Interviewer: The target is the serine protease spb1 from Bdellovibrio, possibly just one domain of it: MKVLLLLISIGAFLGCARPDYISAQEWQRLNGNPLPANTCTGEFKALGICARLQWTKTPNSTEAQEFLLELQGDTSLFDDISIILWMPSMGHGSAPVKIEKLSATQYRITNVYFIMPGDWDVRMSLKKSGQTLDQLFIPLMVP

The starting binder is a nanobody, numbered sequentially along its chain rather than by an antibody scheme: DVQLQASGGGSVQAGGSLRLSCVASQNLSDDTLMGWYRQVPGSQRERVALIINDITIYAGSVEGRFTISRDNAKNSIYLQMNNLKPEDSAVYYCRAYVGEDYWGQGTQVTVSS

In silico complex, binder last:
Amino acid sequence: MKVLLLLISIGAFLGCARPDYISAQEWQRLNGNPLPANTCTGEFKALGICARLQWTKTPNSTEAQEFLLELQGDTSLFDDISIILWMPSMGHGSAPVKIEKLSATQYRITNVYFIMPGDWDVRMSLKKSGQTLDQLFIPLMVP
Amino acid sequence: DVQLQASGGGSVQAGGSLRLSCVASQNLSDDTLMGWYRQVPGSQRERVALIINDITIYAGSVEGRFTISRDNAKNSIYLQMNNLKPEDSAVYYCRAYVGEDYWGQGTQVTVSS
């Protein structure tokens, strides 16, 4: 129990040094160069917020993945974000993702599991007081 | 295609009030995001207030002084501007987002000290 608490504490306390955790810099290195200032994966057009998704590995249907979500714009306009994985052609989703807010502009999204190959959306909604203010769908072909 | 007509601008002394109106050419539902933006020459257009359903959002510089409202019967939104300051001087534009942006032509507000 004390050893487990210490490991959890060291992971949280060190912030940067869990054995299986990589830094934001290393994450970006594995996924290529930073986006140019005028390049977004997509845009929340109602609020004018640019979204960039950077994956730890190429999306696939064999294992759970994760991505970093970086937002550019006035992030004070919303107080919550929801993200789901959806297959438009099949009319169903996947298991809930886990969303960890790292800062006002960065979120770590884990448990991203595309349960079968095909055309998927990453469907994101910006919310305030439980109400959707804006939506962005990022289409992906997942092998 | 949505057309927006903004009106109600004018000149006023600091501490005064103005009410801006924006009329849409067609019925827009409560879940249509609408708002007011302002621009001074040489600067980017900045958000002043947004409204969607019962949610209102204000720029920090106007919160407590400005109130956005909607009247669906008149296809209109309004901006009540109280306790006006010289830094509120700008061209005010109304906006509607219906899958894409629609902008009014703007109405000038001038606040003298």

Which part of the target are we discussing?

Designer: The site includes the target's loop residues Lys45, Ala46, Leu47 and Asp74, Leu77 in a helix, and a stretch from Lys128 to Leu133 that is mostly strand. All structures and outcomes here are computed, not measured. The starting nanobody has no reliable predicted placement on the target. Each mutant is compared with the parent, meaning the best design so far.

Interviewer: What is the expected effect on binding of Ile52 to Gln, in the binder's CDR2?

Designer: It is expected to diminish binding. Neither version settles into a dependable pose, so contacts cannot explain the drop. We keep Ile52.

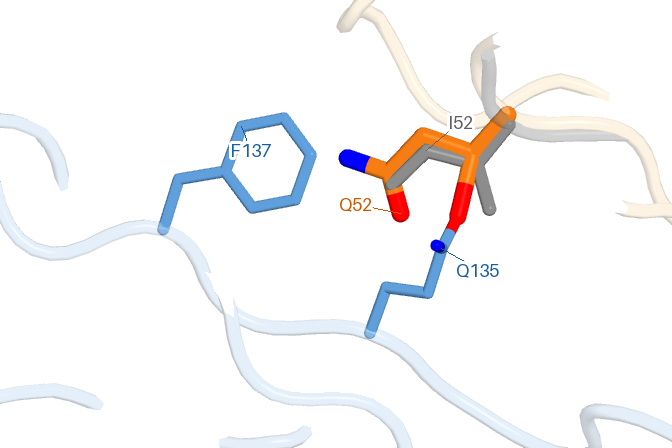
Ile52 to Gln near the target's Gln135 and Phe137, with the old binder laid onto the new pose, the old side chain gray, the new one orange and target residues blue. Throughout, dashed lines are the polar contacts of just the one model drawn; a bond that most other predictions lack is treated as absent in the text.

Interviewer: Does Ile55 to Gln, also in CDR2, improve or worsen binding?

Designer: It is predicted to worsen it. A hydrophobic side chain becomes polar, but again neither pose is trustworthy enough to show why that matters. The parent stays.

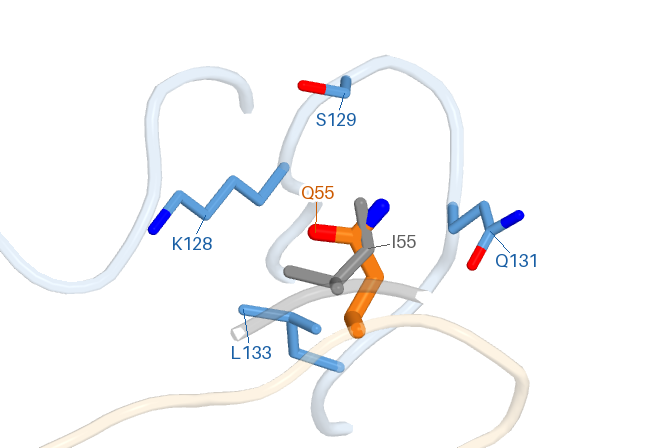
Ile55 to Gln, with the target's Lys128, Ser129, Gln131 and Leu133.

Interviewer: After Ile52 to Val, does the nanobody bind more or less avidly?

Designer: More avidly, the prediction suggests. The binder now has a credible pose, with Val52 resting against the target's Leu133. Valine is one carbon smaller than isoleucine, which may let the loop sit closer while offering leucine a hydrophobic partner. This mutant becomes the parent.

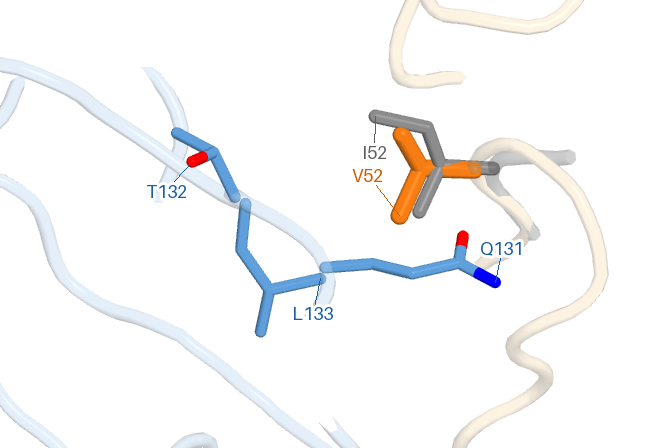
Ile52 to Val, with the target's Gln131, Thr132 and Leu133.

Interviewer: Can I make Asn53 to Gly and Ile55 to Val together without losing binding?

Designer: Yes, predicted binding improves greatly. In CDR2, Asn53 lies against the target's Gln131, whereas Gly53 only grazes it. Val55 keeps isoleucine's contacts with Lys128 and Gln131, and the binder's Val52 now reaches Gln131 too. Less bulk may let the loop nestle against the strand, though neither substitution can take the credit alone. Both carry forward.

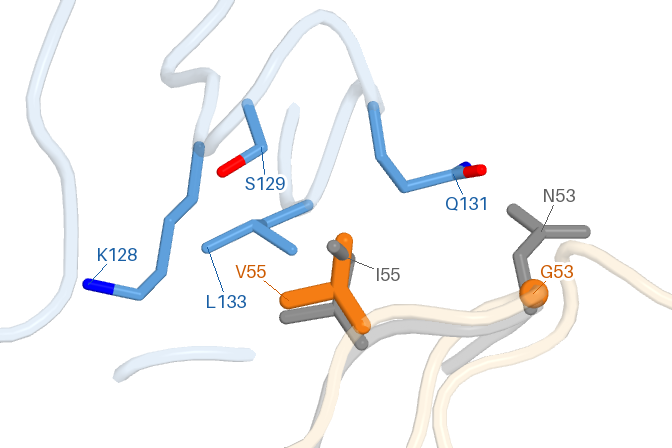
Asn53 to Gly and Ile55 to Val, with the target's Lys128, Ser129, Gln131 and Leu133.

Interviewer: How does Tyr97 to Phe, in CDR3, alter recognition of the target?

Designer: Modelled recognition improves. Both rings lie against the target's Lys45 and Ala46, so the contacts do not explain the gain. Perhaps tyrosine's hydroxyl is unwelcome beside alanine's methyl group and lysine's carbon chain. Phe97 joins the parent.

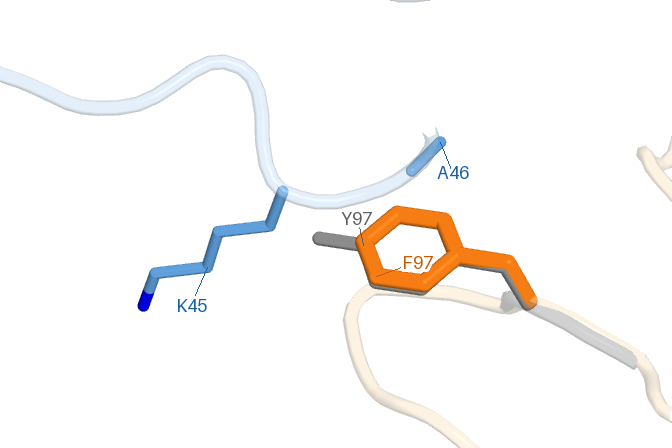
Tyr97 to Phe, with the target's Lys45 and Ala46.

Interviewer: Is the mutant combining Leu33 to Ile, in CDR1, with Phe97 to Ile predicted to bind more strongly?

Designer: No, it is predicted to bind much more weakly. In the parent, Leu33 brushes the target's Ala46, Leu47 and Leu133, while Phe97 covers Lys45 and Ala46. The mutant has no reliable pose. Losing the ring or moving leucine's branch could each be responsible, and we keep neither substitution.

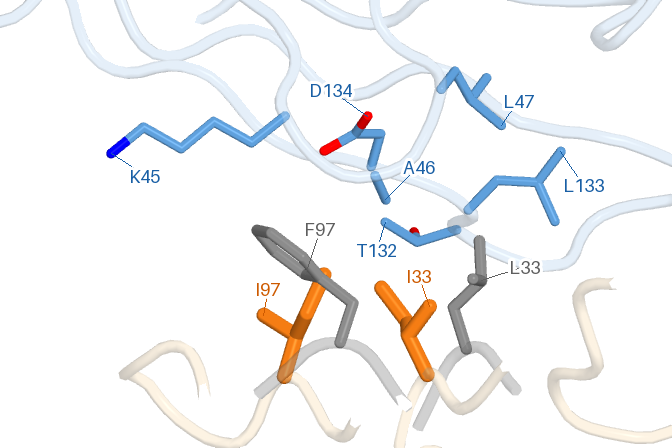
Leu33 to Ile and Phe97 to Ile, with the target's Lys45, Ala46, Leu47, Thr132, Leu133 and Asp134.

Interviewer: What should I expect from Val52 to Ile with Gly53 to Asn, restoring both starting residues?

Designer: A large drop in predicted binding. Asn53 meets the target's Gln131 and hydrogen bonds to it, but Ile52 only skims Thr132 and Leu133, where valine sits snugly against Gln131 and Leu133. The added bulk may push the loop away, and the new hydrogen bond does not rescue the pair. The parent stands.

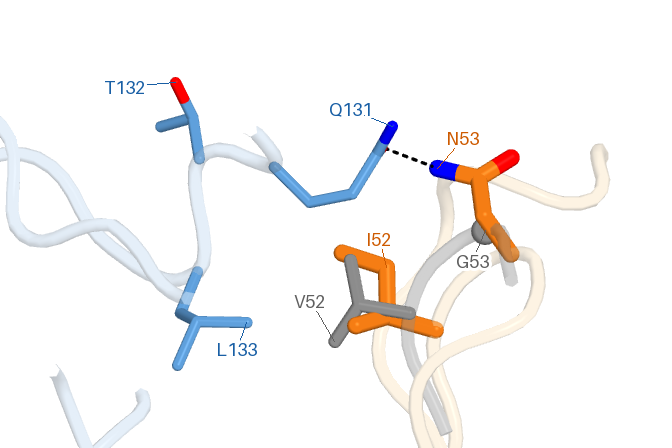
Val52 to Ile and Gly53 to Asn, with the target's Gln131, Thr132 and Leu133.

Interviewer: Does Leu33 to Tyr help or hurt?

Designer: It hurts predicted binding badly. Tyrosine presses more fully against the target's Ala46 and Leu47 than leucine does, but no longer touches Leu133. Meanwhile the binder's framework Arg47 loses its salt bridge to the target's Asp74 and hydrogen bonds to the backbone of the target's Leu47 instead. The ring seems to gain local contact at the price of a charge pair elsewhere. Leu33 stays.

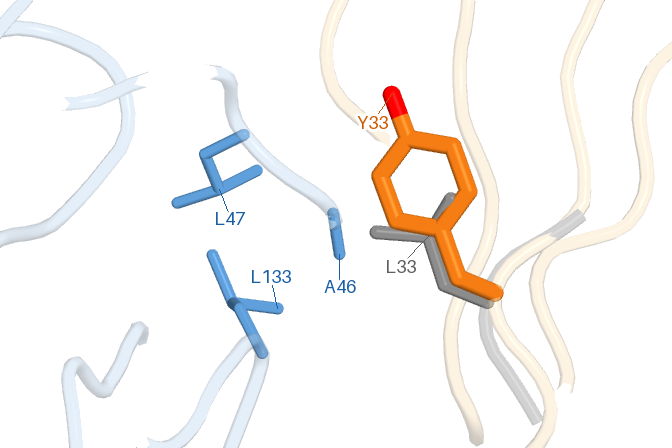
Leu33 to Tyr, with the target's Ala46, Leu47 and Leu133.

Interviewer: With Leu50 to Asn, in CDR2, is binding tighter or looser?

Designer: Much looser, according to the prediction. Leu50 makes only light contact with the target's Leu47, yet with asparagine the binder has no dependable placement. A polar amide may suit that hydrophobic neighbor poorly, or leucine may help shape the binder's own surface. We keep Leu50.

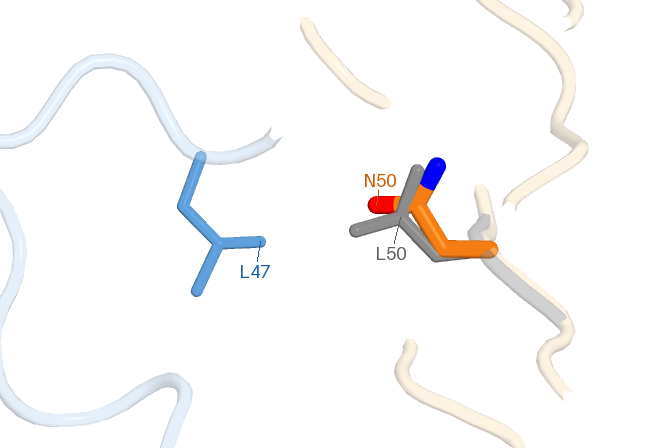
Leu50 to Asn beside the target's Leu47, with the mutant laid onto the parent's pose.

Interviewer: Can I introduce Val52 to Pro and still keep binding?

Designer: No, predicted binding falls sharply. Proline still meets the target's Leu133 but gives up valine's contact with Gln131. Although small, it restricts the backbone and lacks an amide hydrogen, which may distort CDR2. Val52 remains.

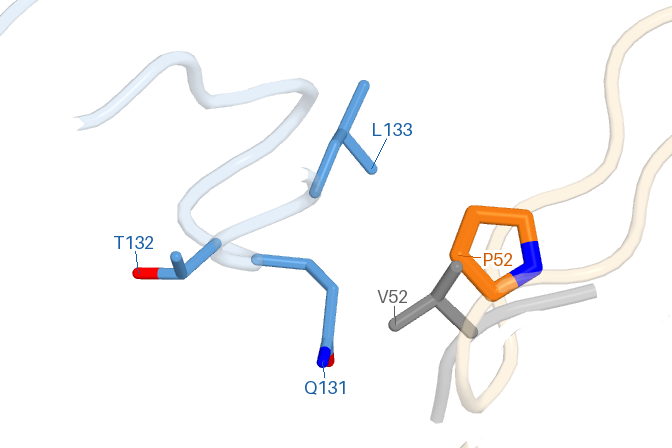
Val52 to Pro, with the target's Gln131, Thr132 and Leu133.

Interviewer: What does Leu33 to Pro do to recognition?

Designer: Modelled recognition becomes far worse. Leucine's light contacts with the target's Ala46, Leu47 and Leu133 give way to an uncertain pose. Proline has less reach and could disturb the binder's backbone, though no reliable structure confirms this. The parent is unchanged.

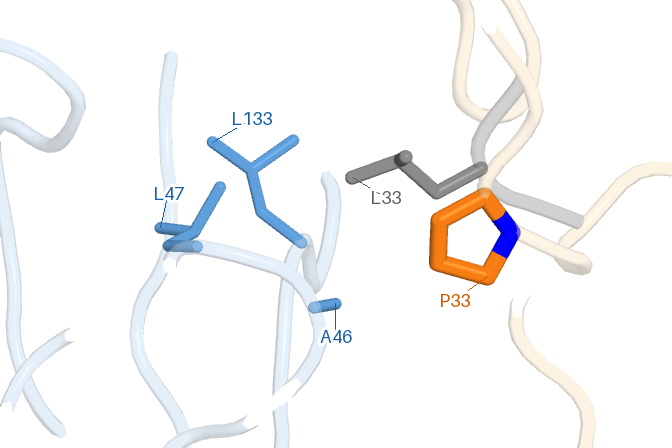
Leu33 to Pro, with the target's Ala46, Leu47 and Leu133.

Interviewer: Is the Val52 to Ser mutant predicted to bind more strongly?

Designer: No, predicted binding is comparable. Serine trades valine's packing against the target's Gln131 and Leu133 for a hydrogen bond to Gln131. That suggests this position need not be hydrophobic if the side chain is small and finds a partner. Without a clear gain, we keep valine.

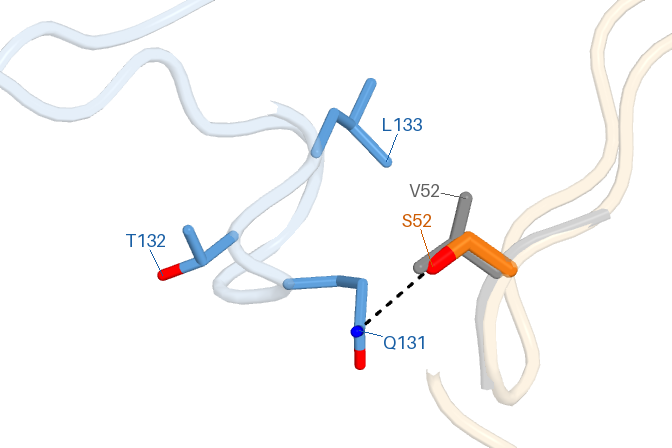
Val52 to Ser, with the target's Gln131, Thr132 and Leu133.

Interviewer: What is the expected effect of Asp31 to Leu, in CDR1, together with Val52 to Leu?

Designer: Binding is expected to diminish greatly. Either residue at binder position 31 just grazes the target's Gln131, and Leu52 meets Gln131 and Leu133 as valine does, so the contacts offer no explanation. Crowding at 52 would fit the earlier mutants, but losing aspartate's charge could also matter. Neither substitution is kept.

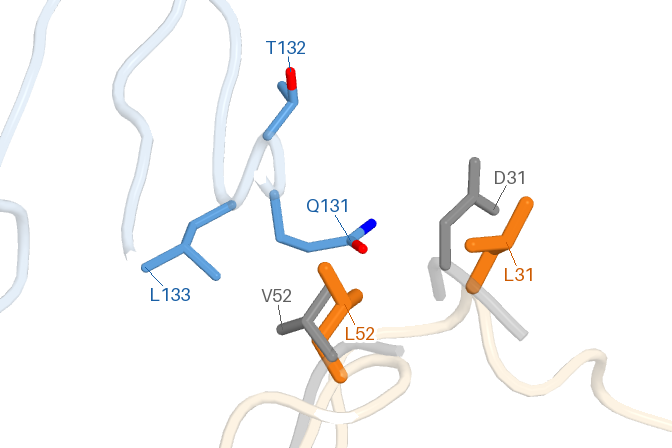
Asp31 to Leu and Val52 to Leu, with the target's Gln131, Thr132 and Leu133.

Interviewer: Does Leu33 to Ile with Ile57 to Tyr, in CDR2, improve or worsen binding?

Designer: It is predicted to worsen it severely. The parent's Ile57 nestles against the target's Leu77 and Lys128, and Leu33 skims Ala46, Leu47 and Leu133, but the mutant cannot be placed reliably. Tyrosine may be too large there. However, Ile33 also appears in the other pair that loses the pose, so the cause stays open. We retain the parent.

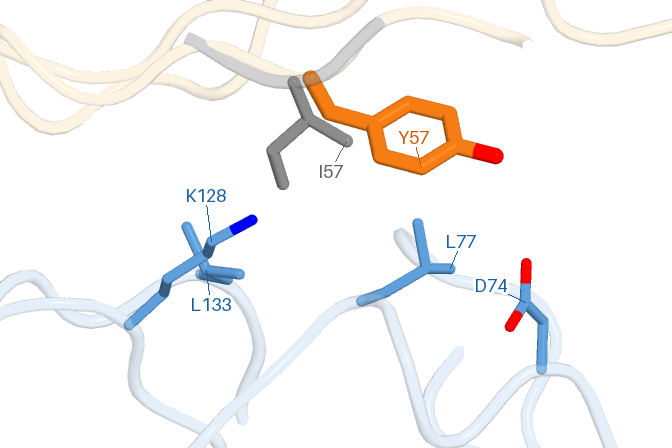
Ile57 to Tyr, with the target's Asp74, Leu77, Lys128 and Leu133.

Interviewer: After Phe97 to Val, does the nanobody bind more or less avidly?

Designer: Far less avidly, in the prediction. The ring's contact with the target's Lys45 and Ala46 gives way to an unreliable pose. This substitution comes alone, which suggests that being hydrophobic is not enough at 97 and that the ring's reach or flat face matters. Phe97 stays.

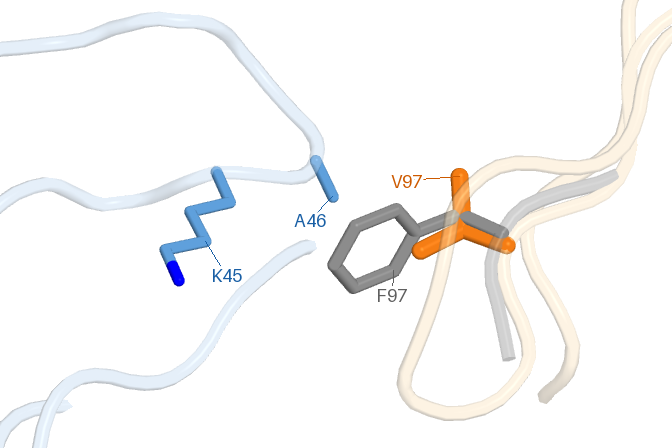
Phe97 to Val beside the target's Lys45 and Ala46, with the mutant laid onto the parent's pose.

Interviewer: Which design comes out best overall?

Designer: The one carrying Ile52 to Val, Asn53 to Gly, Ile55 to Val and Tyr97 to Phe. It has a confidently modelled interface and is predicted to bind far better than the start: DVQLQASGGGSVQAGGSLRLSCVASQNLSDDTLMGWYRQVPGSQRERVALIVGDVTIYAGSVEGRFTISRDNAKNSIYLQMNNLKPEDSAVYYCRAFVGEDYWGQGTQVTVSS

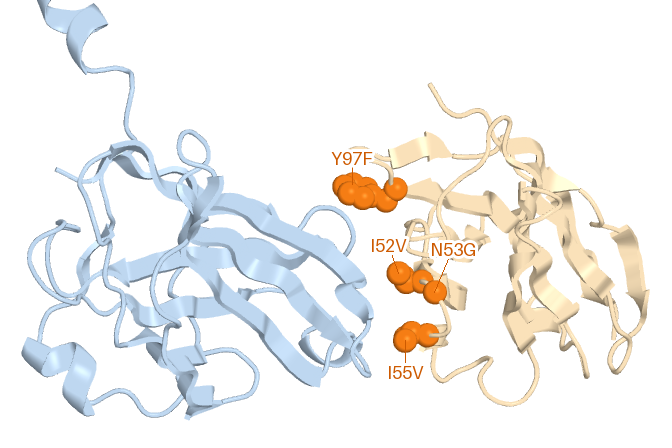
The final complex, with the target pale blue, the binder pale orange and side chains that differ from the start as orange spheres.

Interviewer: So what does this target want from a binder?

Designer: The predictions favor a compact CDR2 against the target's strand, with Val52 meeting Gln131 and Leu133, Val55 meeting Lys128 and Gln131, and glycine at 53. Serine does about as well as valine at 52. The binder's Ile57 supplies a medium hydrophobic side chain for Leu77 and Lys128, while its Arg47 lies against Leu77 and pairs its charge with Asp74.

At the target's Lys45 and Ala46, they favor an aromatic ring at binder position 97, preferably phenylalanine. The binder's Arg95 hydrogen bonds to the backbone of those same residues, though no mutant tests either arginine directly. Leucines at binder positions 33 and 50 are worth keeping despite their light contacts.

The predictions argue against proline or larger side chains at 52, tyrosine or proline at 33, asparagine at 50, glutamine at 55 and valine at 97. They also caution against adding a hydrogen bond or more local packing when it costs contacts elsewhere.